# Tuning a nanobody against glutaredoxin

The target is a eukaryotic glutaredoxin, a small protein from a family that uses glutathione in thiol–disulfide exchange. The site spans helix surfaces, strand residues and the adjoining loops, mixing hydrophobic side chains with polar groups.

Target sequence: MALPKAKEIVSSNSVVVFSKTYCPFCVEVKKLFGSLDANYKVFELDTEPDGTEIQAALLQWTGQRTVPNVFIGGNHIGGCDDTTNLHNQGKLVPLLTSAGAVTKSTA

Starting nanobody: AVQLQASGGGFVQPGGSLRLSCAASGFDVEFEVMGWFRQAPGKEREFVSSIFIILDIINYADSVKGRFTISRDNSKNTVYLQMNSLRAEDTATYYCAKRDLGYPYREYDYWGQGTQVTVSS

All structures and binding effects here are computed, and none has been measured. Mutations are always in the binder, and each round builds on the baseline, meaning the best design so far.

## Round 1: Leu55→Tyr

With Leu55→Tyr, the predicted interface is likely worse than that of the starting design. Leu55, in CDR2, rests against target Ile77. The variant has no reliable modelled pose, so it is unclear why the larger, more polar tyrosine fares worse. Leucine stays.

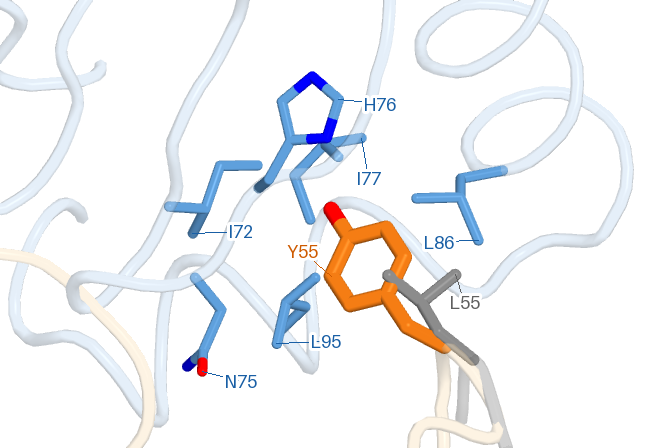
Leu55→Tyr laid onto the earlier design's pose, with the old side chain gray, the new one orange and target residues, including Ile77 and Leu86, blue. The close-ups each come from a single predicted structure, whose polar contacts are dashed; some don't hold up in repeat predictions, and the text doesn't count them.

## Round 2: Phe31→Trp

Modelling places Phe31→Trp below the baseline. This CDR1 phenylalanine lies against target Lys91 and Pro94, whose aliphatic carbons make a good surface for a ring. The larger indole may not fit there, though the variant's placement is too uncertain to tell.

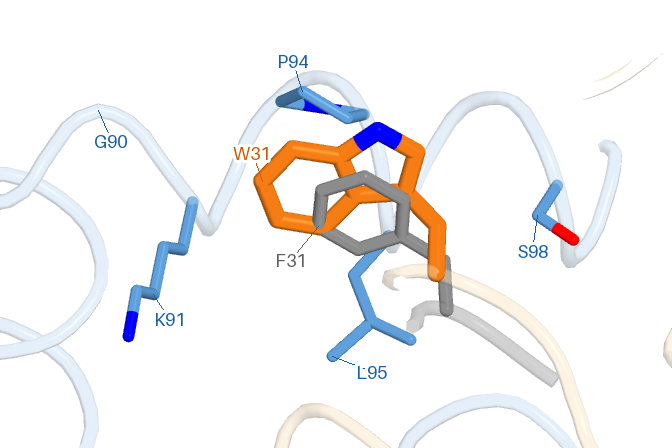
Phe31→Trp beside target Lys91, Pro94 and Leu95.

## Round 3: Phe52→His

Compared with the baseline, Phe52→His shows a predicted loss of affinity. Phe52, in CDR2, contacts target Asn75 and Leu95. The variant cannot be placed dependably, but a smaller, more polar ring is plausibly a poorer partner for the target's leucine.

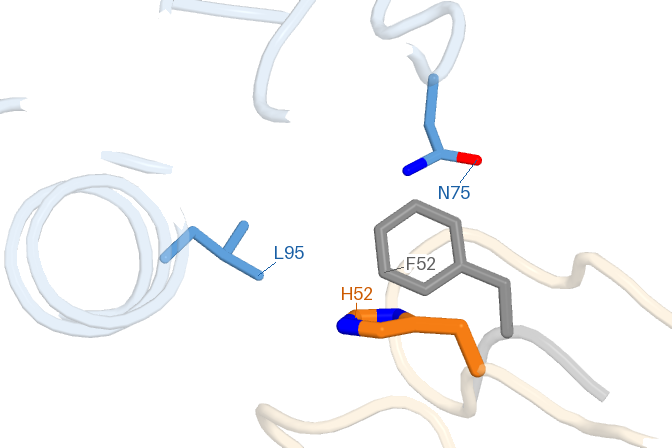
Phe52→His with target Asn75 and Leu95.

## Round 4: Phe52→Thr

The Phe52→Thr variant is expected to bind less strongly than the baseline. Its pose is unresolved, but threonine is probably too short to span target Asn75 and Leu95. Together with histidine, it suggests that this position needs both size and hydrophobicity.

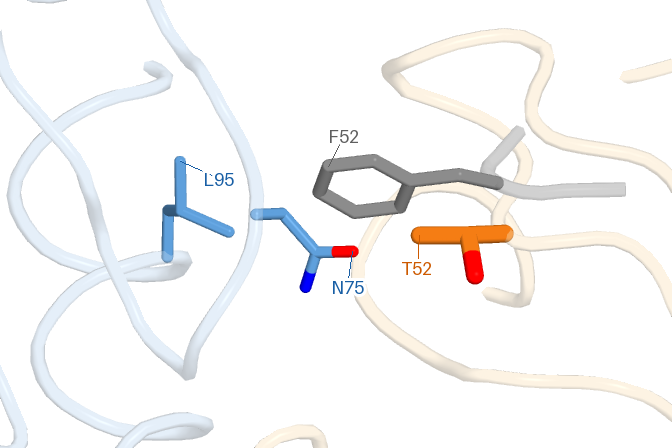
Phe52→Thr with target Asn75 and Leu95.

## Round 5: Glu30→Trp

Glu30→Trp likely gives a poorer computed interface than the baseline. Glu30, in CDR1, forms a salt bridge with target Lys91. Tryptophan removes the charge and adds bulk, and without a trustworthy pose either could be responsible.

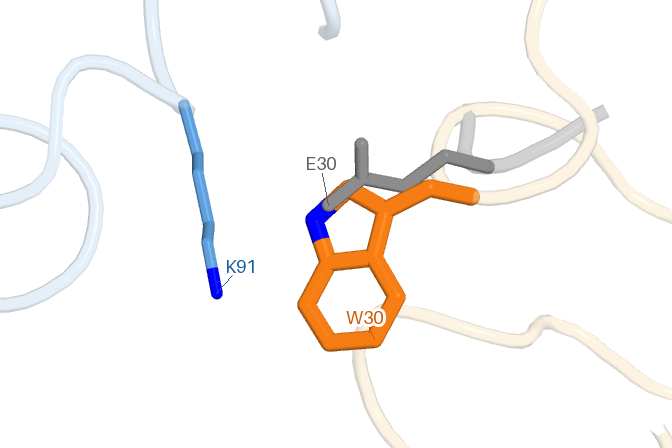
Glu30→Trp next to target Lys91.

## Round 6: Ile54→Met

The prediction ranks Ile54→Met below the baseline. Ile54, in CDR2, sits against target Leu86 and Lys91. Methionine is also hydrophobic, so its longer, unbranched shape may be the problem, although its contacts cannot be assigned.

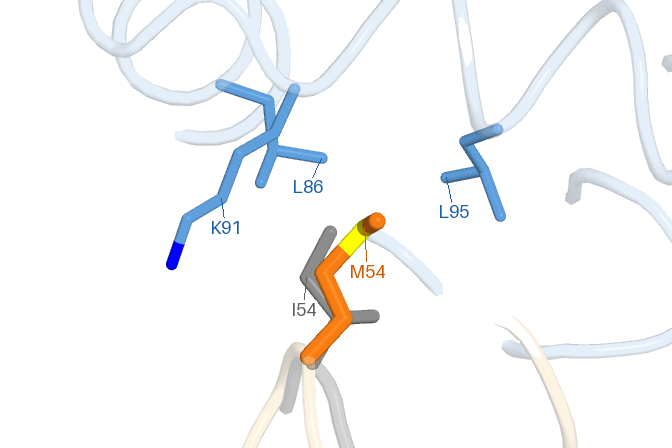
Ile54→Met among target Leu86, Lys91 and Leu95.

## Round 7: Glu32→Arg/Tyr103→His

The binder carrying Glu32→Arg/Tyr103→His loses predicted affinity relative to the baseline. Glu32 in CDR1 hydrogen-bonds to target Ser98, while Tyr103 in CDR3 lies against target Ser12 and Asn13. The pair reverses one charge and shrinks one ring. No clear pose emerges, and the two effects cannot be separated.

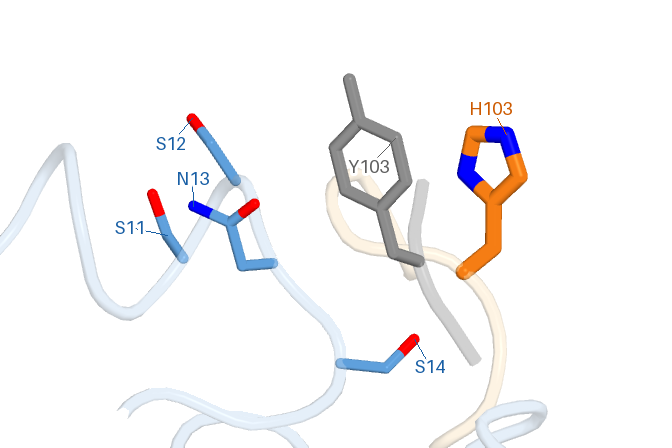
Tyr103→His near target Ser12 and Asn13.

## Round 8: Glu30→Ala

In the model, Glu30→Ala seems to bind more weakly than the baseline. Its placement is uncertain, but alanine removes the carboxylate without adding bulk. Since small and large neutral replacements both lose ground, the salt bridge to target Lys91 probably matters. The starting design remains the baseline.

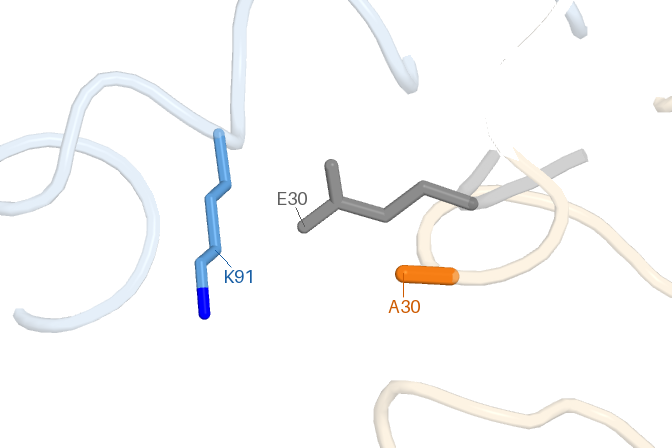
Glu30→Ala next to target Lys91.

## Round 9: Leu101→Met

The predicted interface for Leu101→Met is likely far better than the baseline's. In CDR3, leucine contacts target Ala99, whereas methionine settles against target Ser98. The other loops gain too: binder Phe31 now reaches target Leu95, and binder Phe52 reaches target Ile77.

One reading is that the flexible, unbranched side chain lets the nanobody seat its aromatic residues more closely on the hydrophobic patch. Met101 is carried forward.

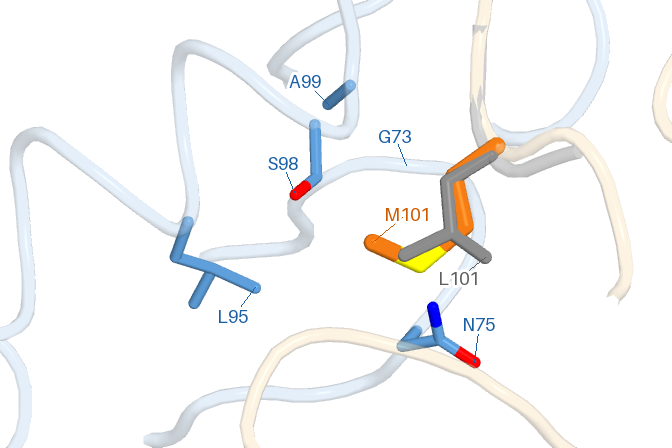
Leu101→Met with target Leu95, Ser98 and Ala99.

## Round 10: Glu32→Gln

Modelling puts Glu32→Gln far below the new baseline. Glutamine has nearly the shape of glutamate and could in principle keep the hydrogen bond to target Ser98. The variant has no dependable pose, and the contacts do not explain so large a drop. Glu32 stays.

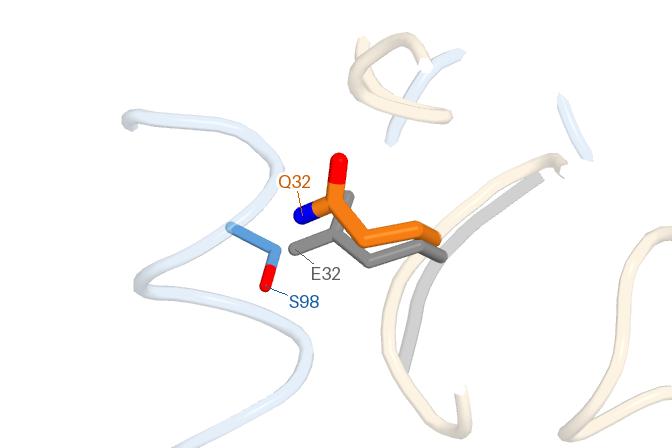
Glu32→Gln laid onto the earlier design's pose, beside target Ser98.

## Round 11: Arg106→Thr

Against the baseline, Arg106→Thr shows a loss of computed affinity. This CDR3 arginine hydrogen-bonds to the backbone of target Val10, Ser11, Asn13 and Gly73, and lies along target Gly73 and Gly74. Threonine keeps no lasting contact, presumably for lack of reach. Binder Phe31 gains a backbone hydrogen bond to target Ser98, which apparently does not compensate.

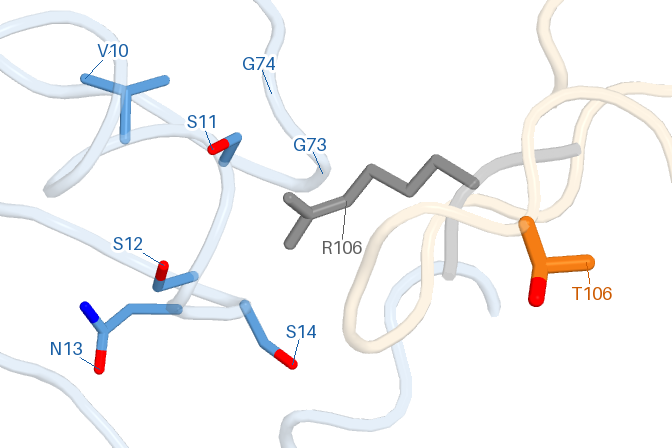
Arg106→Thr with target Val10, Ser11, Asn13, Gly73 and Gly74.

## Round 12: Phe52→Leu/Arg106→Gly

The Phe52→Leu/Arg106→Gly variant is predicted to bind far less strongly than the baseline. It gives up both the ring that meets target Asn75, Ile77 and Leu95 and the arginine's hydrogen bonds, and it cannot be positioned reliably. Both positions have already proved sensitive, so neither mutation takes the blame alone.

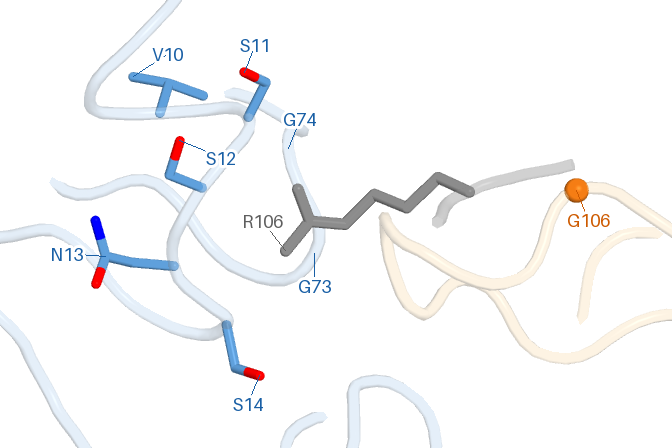
Arg106→Gly with target Val10, Ser11, Asn13, Gly73 and Gly74.

## Round 13: Val33→Leu

With Val33→Leu, the modelled interface is likely far worse than the baseline's. Val33, in CDR1, only grazes target Asn75, and the variant's pose is unsettled, so contacts offer no explanation. Losing valine's β-branching might alter the binder's own local packing. Valine stays.

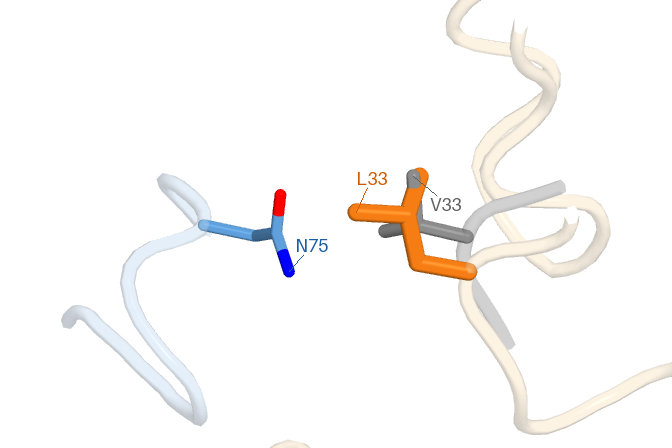
Val33→Leu near target Asn75.

## Round 14: Ile54→Val/Gly102→Arg

The prediction places Ile54→Val/Gly102→Arg above the baseline. The smaller valine keeps contact with target Lys91 but lets go of target Leu86. In CDR3, Gly102 only skims target Ser98 and Ala99, whereas arginine supplies a side chain to lay against Ala99.

Binder Pro104 picks up target Ser11 and Ser14, and binder Phe31 gains a backbone hydrogen bond to target Ser98. Meanwhile, binder Arg106 loses its bonds to target Val10, Ser11 and Asn13. CDR3 seems to resettle, trading hydrogen bonds for packing. Both mutations are carried forward, with their separate contributions unknown.

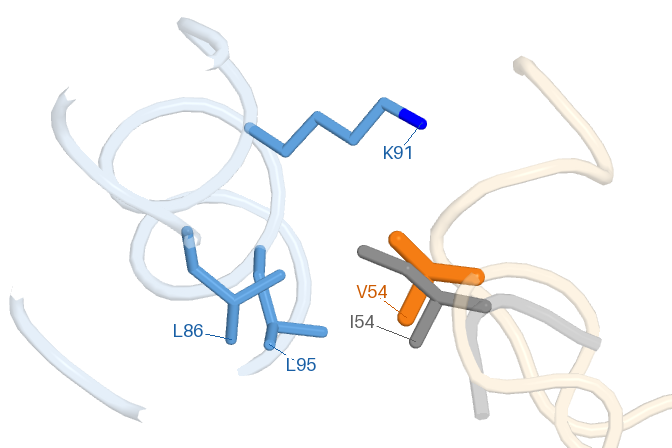
Ile54→Val among target Leu86, Lys91 and Leu95.

## Round 15: Leu55→Tyr/Ile57→Gln

Leu55→Tyr/Ile57→Gln shows essentially no change in predicted affinity from the baseline. Tyrosine keeps the contact with target Ile77, hydrogen-bonds to its backbone and reaches target Leu86. Also in CDR2, glutamine turns a faint contact with target His76 into a bond to its backbone, and binder Met101 gains target Ala99.

The new bonds may only repay the cost of taking polar groups out of water, or glutamine may offset a tyrosine penalty like that in round 1. Neither mutation is kept.

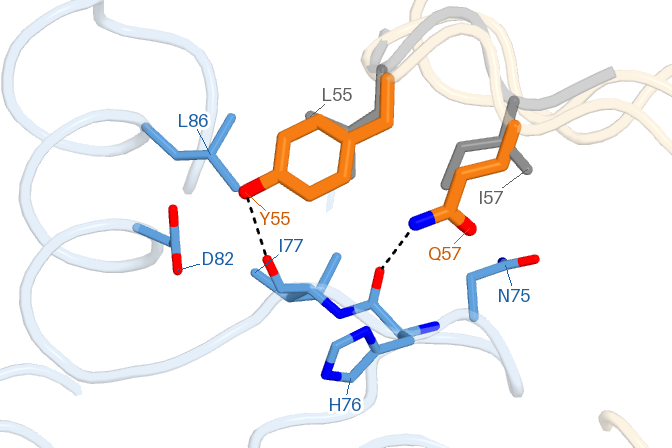
Leu55→Tyr/Ile57→Gln with target His76, Ile77 and Leu86.

## Round 16: Ile57→Arg

The Ile57→Arg variant is expected to bind more strongly than the baseline. Where isoleucine hardly meets target His76, arginine hydrogen-bonds to its backbone. Binder Met101 shifts from target Ser98 to Ala99, and binder Pro104 loses target Ser14.

A long hydrogen-bond donor seems to suit this strand. Glutamine also bonds there, but comes paired with Tyr55, so whether arginine's charge helps is unresolved. Arg57 joins the baseline.

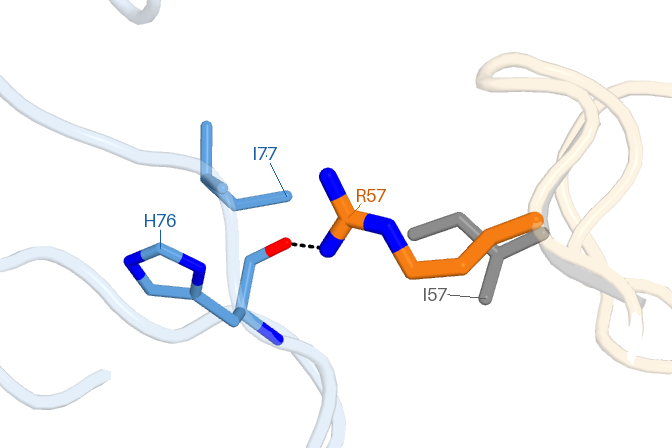
Ile57→Arg beside target His76 and Ile77.

## Round 17: Glu32→Tyr

The computed interface for Glu32→Tyr is likely better than the baseline's. Tyrosine replaces the hydrogen bond to target Ser98 with packing against that residue, and binder Met101 regains its own contact there.

A broad ring may cover this helix surface well enough to outweigh the lost bond, something glutamine could not offer on the earlier baseline. Tyr32 is carried forward.

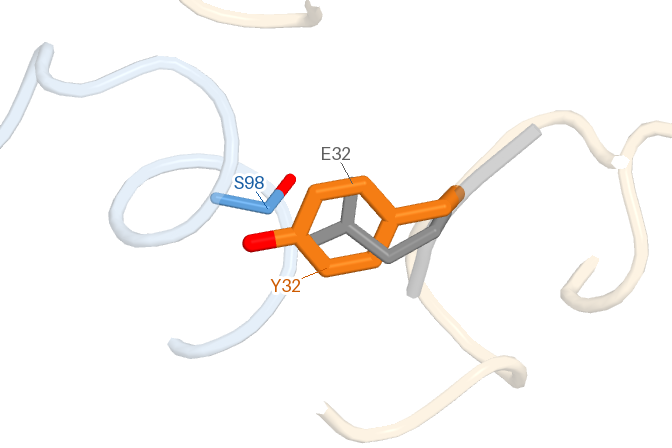
Glu32→Tyr beside target Ser98.

## Round 18: Arg102→Ser/Tyr105→Phe

Modelling ranks Arg102→Ser/Tyr105→Phe below the baseline. Arg102 rests on target Ala99 and Gly100, which the short serine only brushes. Further along CDR3, phenylalanine keeps Tyr105's packing against target Ser11 and adds target Gly73 and Gly74, but the backbone-to-backbone hydrogen bond with Ser11 disappears. Binder Met101 also loses target Ser98.

That bond does not use the tyrosine hydroxyl, so its loss suggests a shift in the loop, which either mutation could cause. Both are dropped.

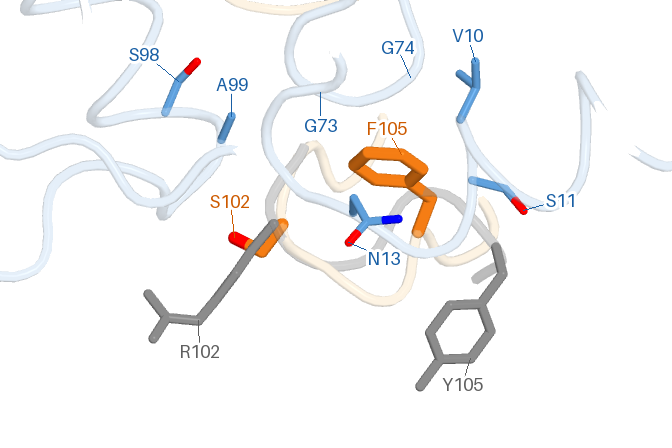
Arg102→Ser/Tyr105→Phe with target Ser11, Gly73, Gly74, Ser98 and Ala99.

## Round 19: Val33→Ile

Val33→Ile leaves predicted affinity about level with the baseline. Both side chains make only glancing contact with target Asn75. Isoleucine shares the β-branching that leucine lacks, which fits the idea that shape matters here, although the baseline has changed since round 13. Val33 is retained.

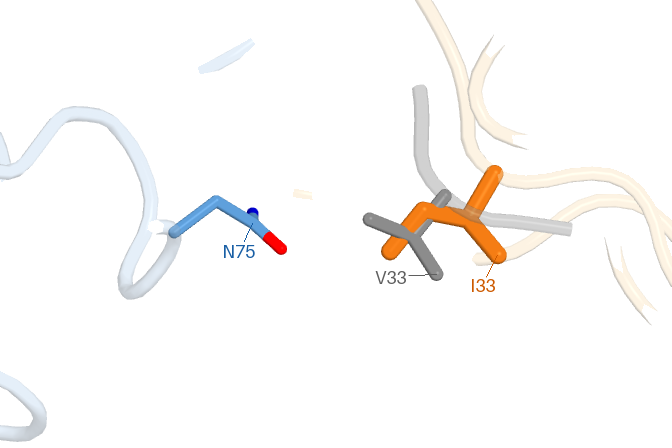
Val33→Ile near target Asn75.

## The resulting design

The best design overall comes from round 17 and carries Glu32→Tyr/Ile54→Val/Ile57→Arg/Leu101→Met/Gly102→Arg. It is predicted to bind far better than the start, and its interface is modelled with confidence.

Final sequence: AVQLQASGGGFVQPGGSLRLSCAASGFDVEFYVMGWFRQAPGKEREFVSSIFIVLDRINYADSVKGRFTISRDNSKNTVYLQMNSLRAEDTATYYCAKRDMRYPYREYDYWGQGTQVTVSS

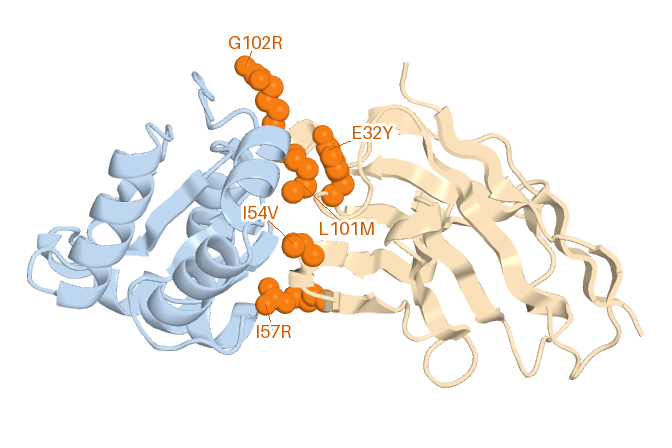
The whole final complex, with the target pale blue, the binder pale orange and the side chains that differ from the start as orange spheres.

## What this target wants from a binder

The predictions favor a hydrophobic center, with binder Phe31 against target Lys91, Pro94 and Leu95, and binder Phe52 against target Asn75, Ile77 and Leu95. The binder's aliphatic Val54 and Leu55 extend that patch, while its acidic Glu30 pairs with target Lys91.

Around target Ser98 and Ala99, they favor an aromatic Tyr32 and a flexible Met101 on the binder. Binder Arg102 adds packing there, though it is only tested in paired mutations. The target's backbone offers hydrogen bonds at His76, for binder Arg57, and at Ser11, for the main chain of binder Tyr105, with binder Pro104 packed alongside. Binder Arg106 matters on an earlier baseline but is not among the final design's main contacts.

On the binder, the predictions argue against removing the charge at position 30, enlarging the ring at 31, or putting a smaller polar residue at 52. They also disfavor glutamine at 32, leucine at 33 and methionine at 54, conservative as those swaps look.